The target is a bacterial alcohol dehydrogenase 2, possibly a single domain of it.

Target sequence: MAFNNASLGYVHAIAHQYGGYYNLPHGVCNAILLPAVQEFNAKVAAKQLKDCAKFMGVDVSGMSDDEGAAACIAAIRKLSADVNIPKGFTELGAKEEDFDILATNALKDACGATNPIQATHDEIKAILAKVM

Starting antibody Fv, each chain numbered sequentially: VH: QVQLQQPGTDLVKPGASVKLSCKASGYPFTFQFLHWVKQRPGQGLEWIGNILTYNGKTNQNEKFKNKATLTVDKSSSTAYMHLSSLTSEDSAVYYCAIHLKGEHYWGQGTTLTVSS VL: DIVMTQSQKFMSTSVGDRVSVTCKASQNIDNYLAWYQQKPGQSPKALIYSASNRYSGVPDRFTGSGSGTDFTLTISDVQSEDLTEYFCEQSRKLPRTFGGGTKLEIK

Folding the sequences together gives this model.
């Protein structure tokens, strides 16, 4: 994967569910999930995401932390498109009818403990919807 | 060299809509926030919002959410602001602005007059 | 919204003087403050970013200082072209907000 996947938070927790439930490669699942999960994390981690944008070569001068976080998310999505990561899980066989069980099991995953903000079941399902 | 080109004036009637333009040149129009700012005499400067040129995502001042709609056209390197339901309170100079490589560039502004 | 207050709408000064324009934020904005100059009939010109850093081409006589809530633009050795209007802007939190402006006039 062309982007750093050292995070153990909800990127990994949700990727485990897609990998197990649909038999998908973990790295591809991480890459698809990364921008949507970090968009959720921007509620409390906007400054850190702005710093990541700077590392990725984005000119963040003059940006607020929220603007820098949005630029980071956009830069991640651009990188994923440039290296042909699938746009979402629908083309990989994921179905909306599975959201309840995927979200329930993702919240049980120990990797979620390291995520900078804790999500409700509905918030996880909202992330699942964004990555279809 | 970096330029943000705006029409100098526009005259419109109350109740109408207008689409203000900001044409960028001298740099790649790919990945910057382009800001819109309103200035009325004696009222100072108000930030309307911005748009990320890469994907068209906006941050908008709540005060203007029902007044202004921001878009970009990458093929023409042009940002647009659509103002609706115009009243005399919308008569102002409207600027576009960007930060690029540690510098801050402003357009010359469009003077919008809303008159019966 | 974060309110930016420039308490002095007008200030009188003379060429060669030292003058300070103040700007106060309604809450902590760290150093996310910019200063702009605007001459009549012209667009704003950016002077200072991050509270204290001059943009390229801005004369050394312009100095920004402060952090948190209290900020100052100091003009040493005032020139005749400096007798115009100055605005602060915060970029810490959206929406971005401007101070009401301070006009420097000849004494």
């Amino acid at each position: 994967m062309a982007f750093n996947n050292a995070s153990l938070g909800y990127v990994h927790a949700i990727a485990h569910q897609y990998g197990g439930y649909y038999n998908l490669p973990h790295g591809v699942c991480n890459a698809i999930l990364l921008p949507a999960v970090q968009e959720f994390n921007a509620k409390v981690a906007a400054k850190q995401l702005k710093d990541c944008a700077k590392f990725m070569g984005v000119d963040v001068s003059g940006m607020s932390d929220d603007e820098g976080a949005a630029a980071c998310i956009a830069a991640i999505r651009k990188l994923s498109a440039d290296v042909n990561i699938p746009k979402g899980f629908t083309e990989l066989g994921a179905k909306e009818e599975d959201f309840d069980i995927l979200a329930t099991n993702a919240l049980k995953d120990a990797c979620g403990a390291t995520n900078p903000i804790q999500a409700t079941h509905d918030e996880i399902k909202a992330i699942l919807a964004k990555v279809m | 060299q970096v330029q943000l080109q705006q029409p100098g004036t526009d005259l419109v009637k109350p109740g109408a809509s207008v689409k203000l333009s900001c044409k960028a040149s001298g740099y790649p129009f790919t990945f910057q926030f382009l800001h819109w700012v309103k200035q009325r005499p004696g009222q100072g400067l108000e930030w309307i919002g911005n748009i990320l040129t890469y994907n068209g995502k906006t941050n908008q001042n709540e005060k203007f959410k029902n007044k202004a709609t921001l878009t970009v056209d990458k093929s023409s390197s042009t940002a647009y602001m659509h103002l609706s339901s115009l009243t005399s309170e919308d008569s102002a100079v409207y600027y576009c602005a960007i930060h690029l490589k540690g510098e801050h560039y402003w357009g010359q502004g469009t003077t919008l007059t809303v008159s019966s | 919204d974060i309110v930016m207050t420039q308490s002095q709408k007008f200030m009188s000064t003379s060429v060669g003087d030292r003058v300070s324009v103040t700007c106060k934020a309604s809450q902590n904005i760290d150093n996310y403050l910019a200063w702009y100059q605007q001459k009549p009939g012209q667009s704003p010109k950016a002077l200072i970013y991050s509270a204290s850093n001059r943009y390229s081409g801005v004369p050394d006589r312009f100095t920004g200082s402060g952090s948190g809530t209290d900020f100052t633009l100091t003009i040493s050795d005032v020139q005749s072209e400096d007798l115009t209007e100055y605005f602060c802007e915060q970029s810490r939190k959206l929406p971005r907000t401007f101070g009401g402006g301070t006009k420097l006039e000849i004494k």

All structures and binding effects here are computed estimates, with nothing measured.

Does the binder bind the target better with H:Tyr54Arg and L:Leu94Phe (H: and L: mark its heavy and light chains; target residues have no prefix)?

Prediction: No, far worse. Originally H:Tyr54 rests against Lys78 and L:Leu94 against Glu67, but the variant cannot be placed reliably. Arginine may repel Lys78, or phenylalanine may crowd Glu67. The starting design remains the incumbent.

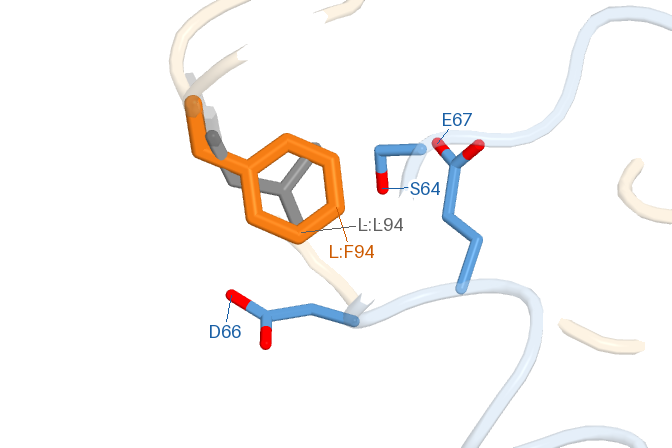
L:Leu94Phe near Ser64, Asp66 and Glu67, with the old side chain gray, the new one orange and target residues blue. Dashes in these pictures mark polar contacts in a single prediction; the text follows the consensus of the predictions, so the two can differ.

Do L:Ser91Trp and L:Arg92Thr give the target a stronger partner than the incumbent?

Prediction: No, a weaker one. Serine only grazes Gly62 and Ser64, whereas tryptophan lies against Gly62 and Met63. Threonine, however, cannot replace arginine's salt bridge to Asp65, a loss that may outweigh the added packing.

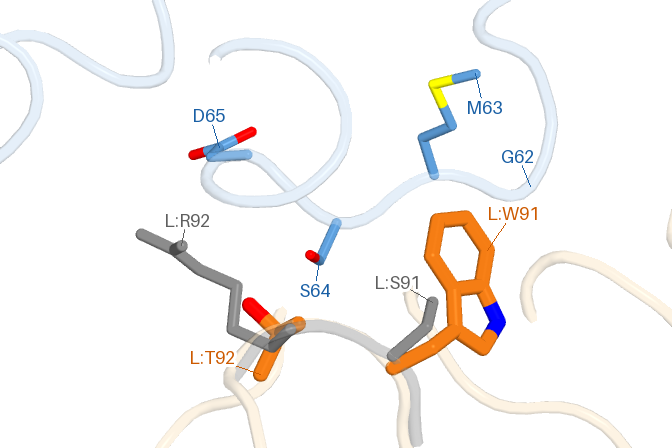
L:Ser91Trp and L:Arg92Thr with Gly62, Met63, Ser64 and Asp65.

What is the verdict on L:Ser91Lys with L:Arg92Leu?

Prediction: Unfavorable, with weaker binding. Lysine makes no more contact than serine, and leucine gives up the Asp65 salt bridge. Moving the positive charge one position along apparently does not compensate.

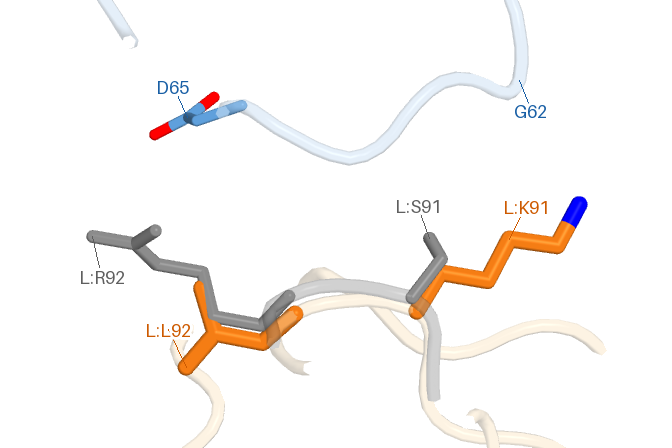
L:Ser91Lys and L:Arg92Leu with Gly62 and Asp65.

Do H:Asn55Lys and L:Tyr32Ala confer improved recognition of the target?

Prediction: No, recognition is about the same. H:55 loses its faint contact with Ala74, and alanine removes the tyrosine's packing against Ser64 and Asp65 and its hydrogen bond to Asp65. New contacts, H:Lys57 with Ala70 and H:Phe31 with Lys78 in place of Ala71, may offset this. Neither substitution is kept.

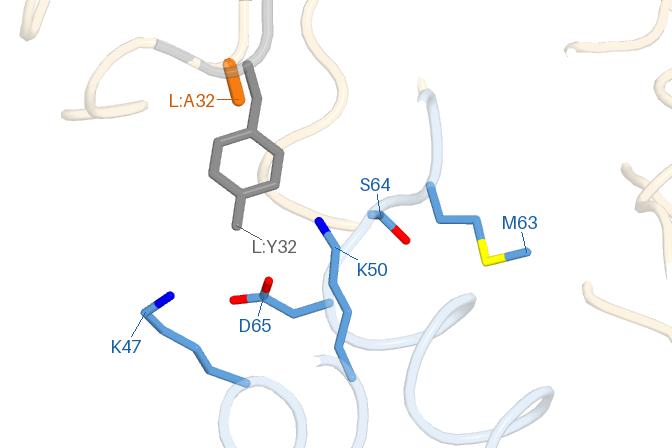
L:Tyr32Ala with Lys47, Lys50, Met63, Ser64 and Asp65.

How would H:Phe31Ile and H:Tyr54Glu change engagement with the target?

Prediction: They strengthen it, and this variant becomes the incumbent. Isoleucine covers the same hydrophobic patch as phenylalanine: Val58, Ala71, Ala74 and Ala75. Its smaller size may let neighboring H:Gln32 form its new hydrogen bond to the Asp59 backbone. Glutamate complements Lys78 in charge but only brushes it. The two contributions cannot be separated.

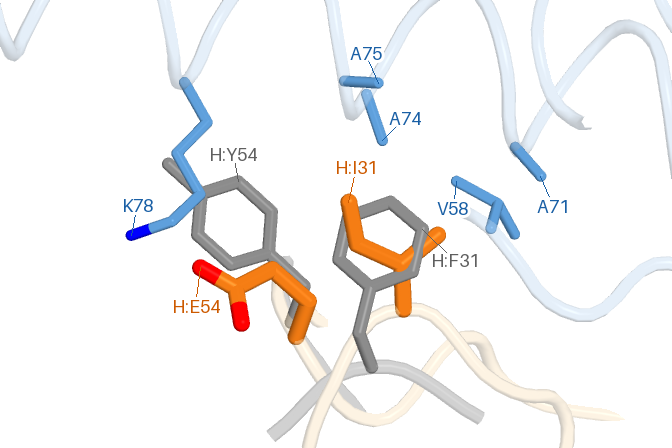
H:Phe31Ile and H:Tyr54Glu with Val58, Ala71, Ala74, Ala75 and Lys78.

What do L:Ser91Asp and L:Leu94Tyr do to affinity?

Prediction: They lower it sharply. Tyrosine keeps leucine's contact with Glu67 and adds a hydrogen bond, and CDR-H3 gains contacts with Ser61 and Gly62. But aspartate finds no partner, L:Tyr32 loses its packing and the L:Arg92 salt bridge breaks. A negative charge may be unwelcome near acidic Asp65 and Glu67.

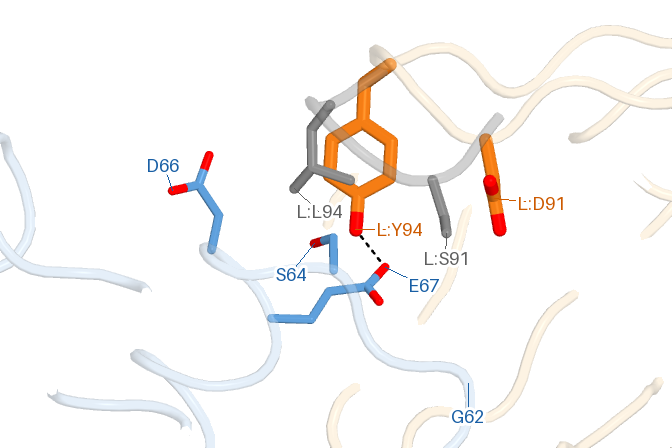
L:Leu94Tyr and L:Ser91Asp with Gly62, Ser64, Asp66 and Glu67.

Does the binder bind better with L:Tyr32Phe and L:Ser91Asp?

Prediction: No, far worse. Phenylalanine lacks the hydroxyl that bonds to Asp65, and neither new residue holds a lasting contact. The L:Arg92 salt bridge and H:Gln32 hydrogen bond also disappear. Both variants with L:Asp91 lose that bridge, casting suspicion on the aspartate.

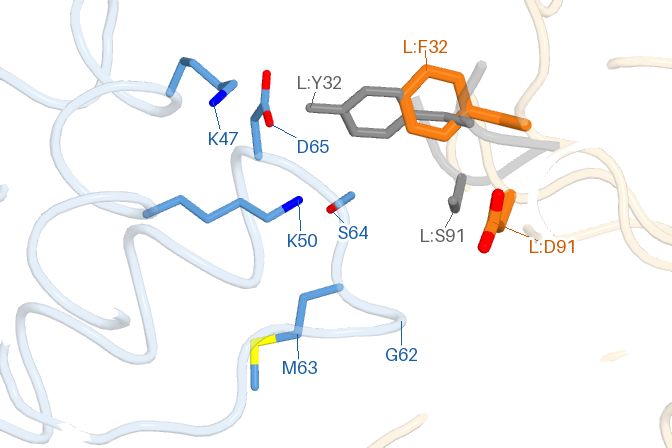
L:Tyr32Phe and L:Ser91Asp with Lys47, Lys50 and Gly62 through Asp65.

Would H:Glu54Lys and L:Arg96Gln make a stronger partner for the target?

Prediction: No, a much weaker one, with no dependable binding geometry. In the incumbent, L:Arg96 forms a salt bridge with Glu67 and a hydrogen bond to the Gly62 backbone. Shorter, neutral glutamine cannot supply that charge pair, while lysine at H:54 would bring a like charge toward Lys78. Either could be responsible.

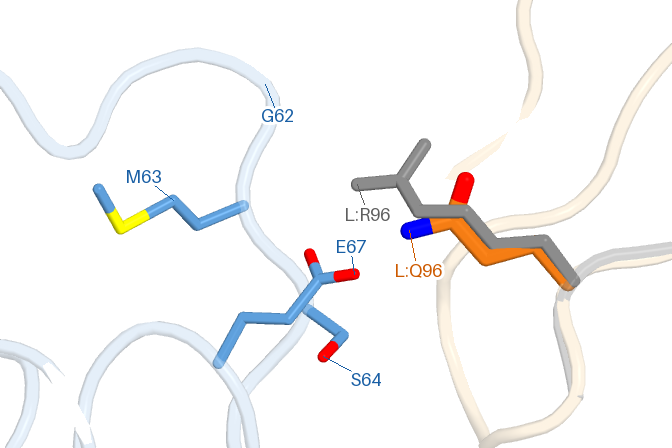
L:Arg96Gln, laid onto the earlier design's pose, with Gly62, Met63, Ser64 and Glu67.

What is the verdict on H:Phe33Val with L:Ser91Thr?

Prediction: Very unfavorable, with much weaker binding and an uncertain placement. The H:Phe33 ring normally sits against Met63 and Glu67, and valine probably falls short of them. Threonine adds only a methyl group at a position with little contact, so it seems the less likely cause.

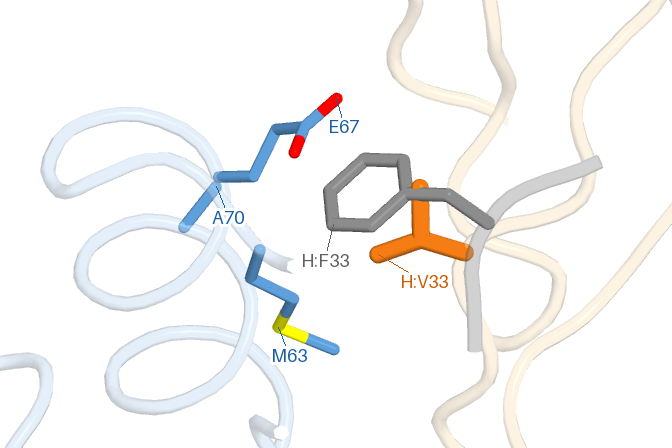
H:Phe33Val with Met63, Glu67 and Ala70.

Do H:Ile31Phe and L:Tyr32Leu improve recognition?

Prediction: No, recognition worsens. The restored phenylalanine touches Lys78 instead of Ala71, and H:Gln32 loses its bond to Asp59, consistent with isoleucine fitting better. Leucine also forfeits the tyrosine's contacts with Ser64 and Asp65, so the cost may be shared.

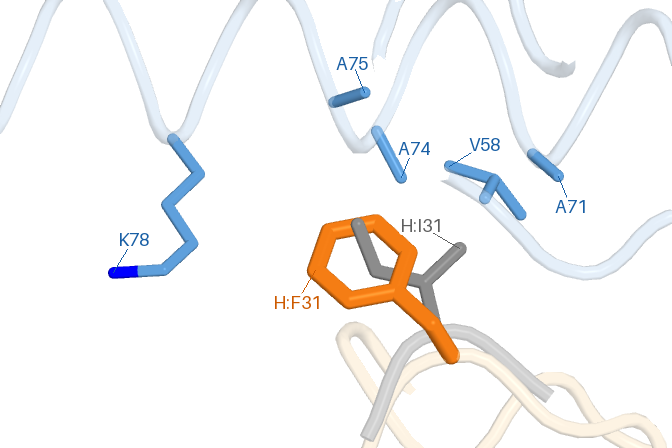
H:Ile31Phe with Val58, Ala71, Ala74, Ala75 and Lys78.

How would H:Ile31Tyr and H:Lys101Arg change engagement?

Prediction: They weaken it greatly. Arginine preserves the hydrogen bond from the H:101 backbone to Asp59. Tyrosine misses Ala71, H:Gln32 again lets go of Asp59, and L:Tyr32 comes off Ser64, although CDR-H3 gains contacts with Ser61 and Gly62. A large, polar-tipped ring may suit the alanine-rich patch poorly, but the contacts do not fully explain so large a drop.

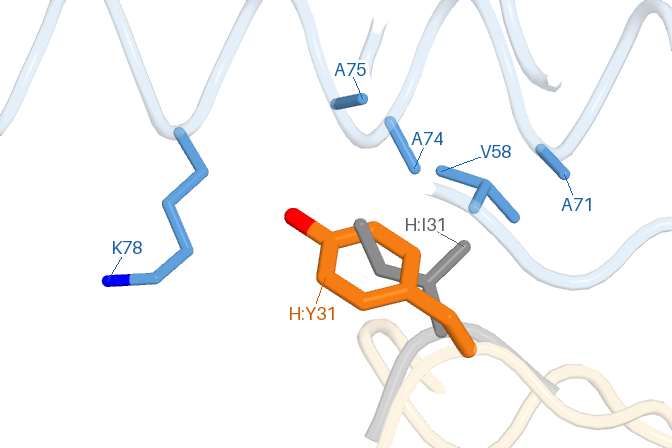
H:Ile31Tyr with Val58, Ala71, Ala74, Ala75 and Lys78.

What do H:Glu54Tyr and L:Ser91Tyr do to affinity?

Prediction: They raise it, and both pass into the new incumbent. Tyrosine at H:54 restores packing against Lys78, so glutamate is evidently not required. L:Tyr91 reaches Gly62 and Met63, where an exposed glycine backbone offers a plausible seat for a flat ring, and framework residue L:Tyr49 now meets Ser61. Tryptophan at L:91 makes similar contacts in an earlier variant, but this time L:Arg92 is retained.

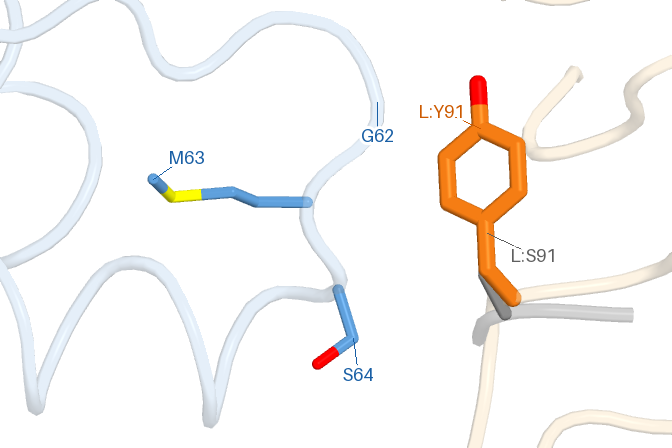
L:Ser91Tyr with Gly62, Met63 and Ser64.

Does the binder bind better with L:Tyr32Lys and L:Tyr49Trp?

Prediction: No, worse. Lysine abandons the Ser64 and Asp65 contacts and lands near Lys50, where repulsion is likely. Tryptophan, though larger than tyrosine, only skims Ser61, and the H:Gly102 backbone loses a hydrogen bond to Asp59.

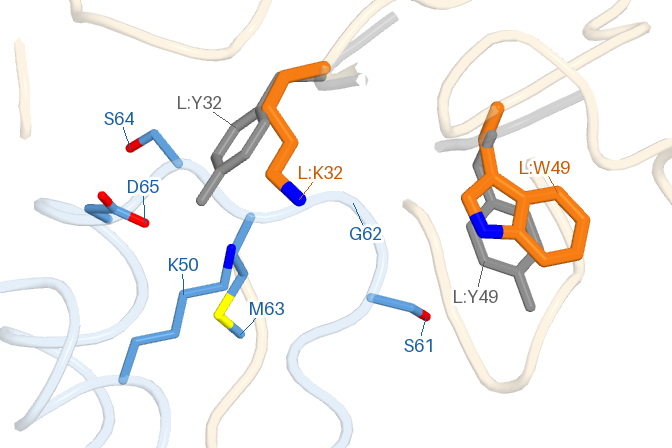
L:Tyr32Lys and L:Tyr49Trp with Lys50 and Ser61 through Asp65.

Do L:Asn53Thr and L:Lys93Asn give the target a stronger partner?

Prediction: No, a roughly equivalent one. Neither position contacts the target consistently, before or after. The H:Gly102 bond to Asp59 is lost at little apparent cost, and the incumbent stays.

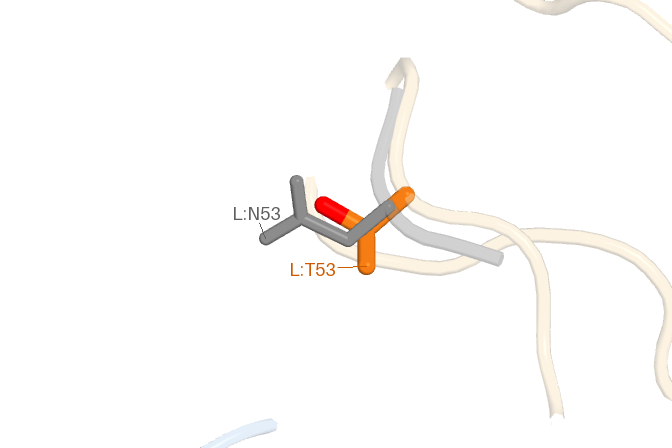
L:Asn53Thr, with no target residue close enough to draw.

What is the verdict on L:Tyr32Trp with L:Arg92Ser?

Prediction: Very unfavorable, with far weaker binding. Tryptophan merely grazes Lys50 and serine Ser64. Asp65 thus loses its hydrogen bond from L:32 and its salt bridge from L:92 together, which probably explains the severity.

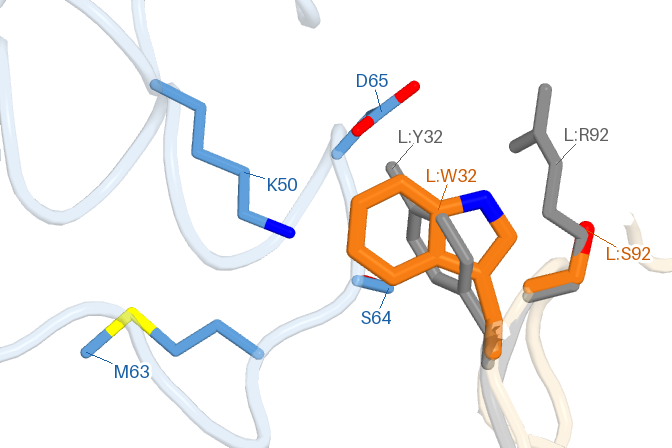
L:Tyr32Trp and L:Arg92Ser with Lys50, Met63, Ser64 and Asp65.

The best design overall differs from the start only by H:Phe31Ile and L:Ser91Tyr. It is predicted to bind far better, with moderate confidence in the modelled interface.

Final sequence: VH: QVQLQQPGTDLVKPGASVKLSCKASGYPFTIQFLHWVKQRPGQGLEWIGNILTYNGKTNQNEKFKNKATLTVDKSSSTAYMHLSSLTSEDSAVYYCAIHLKGEHYWGQGTTLTVSS VL: DIVMTQSQKFMSTSVGDRVSVTCKASQNIDNYLAWYQQKPGQSPKALIYSASNRYSGVPDRFTGSGSGTDFTLTISDVQSEDLTEYFCEQYRKLPRTFGGGTKLEIK

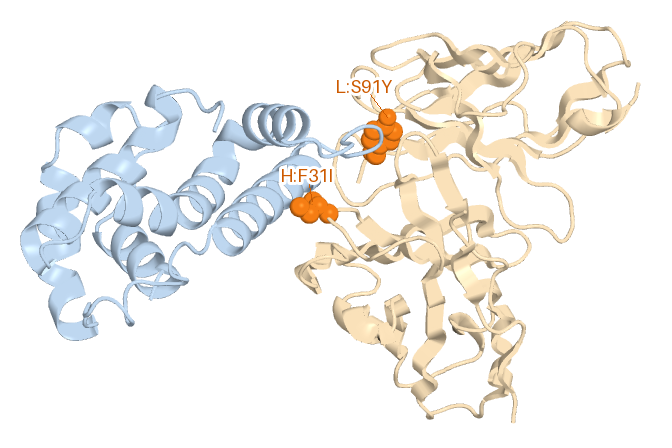
The final complex, with the target pale blue, the binder pale orange and side chains that differ from the start as orange spheres.

For this target, the predictions favor arginines at L:92 and L:96 to pair with Asp65 and Glu67. Every variant that loses the Asp65 salt bridge fares worse. They also favor compact, hydrophobic isoleucine at H:31 for Val58 and the helix alanines, and aromatic rings at L:91 for Gly62 and Met63, H:33 for Met63 and Glu67, and H:54 for Lys78.

Around these, H:Gln32 and CDR-H3 hydrogen-bond to the loop at Asp59 and Ser61, while H:Asn50 and L:Leu94 flank Glu67. Tyrosine is the only residue tried at L:32 that holds Asp65, although the alanine variant suggests it is not indispensable.

The predictions argue against aspartate at L:91, large rings at H:31, a small side chain at H:33, and positive charges at H:54 or L:32, near the target's lysines. Because every variant pairs two substitutions, these preferences for single positions remain inferences.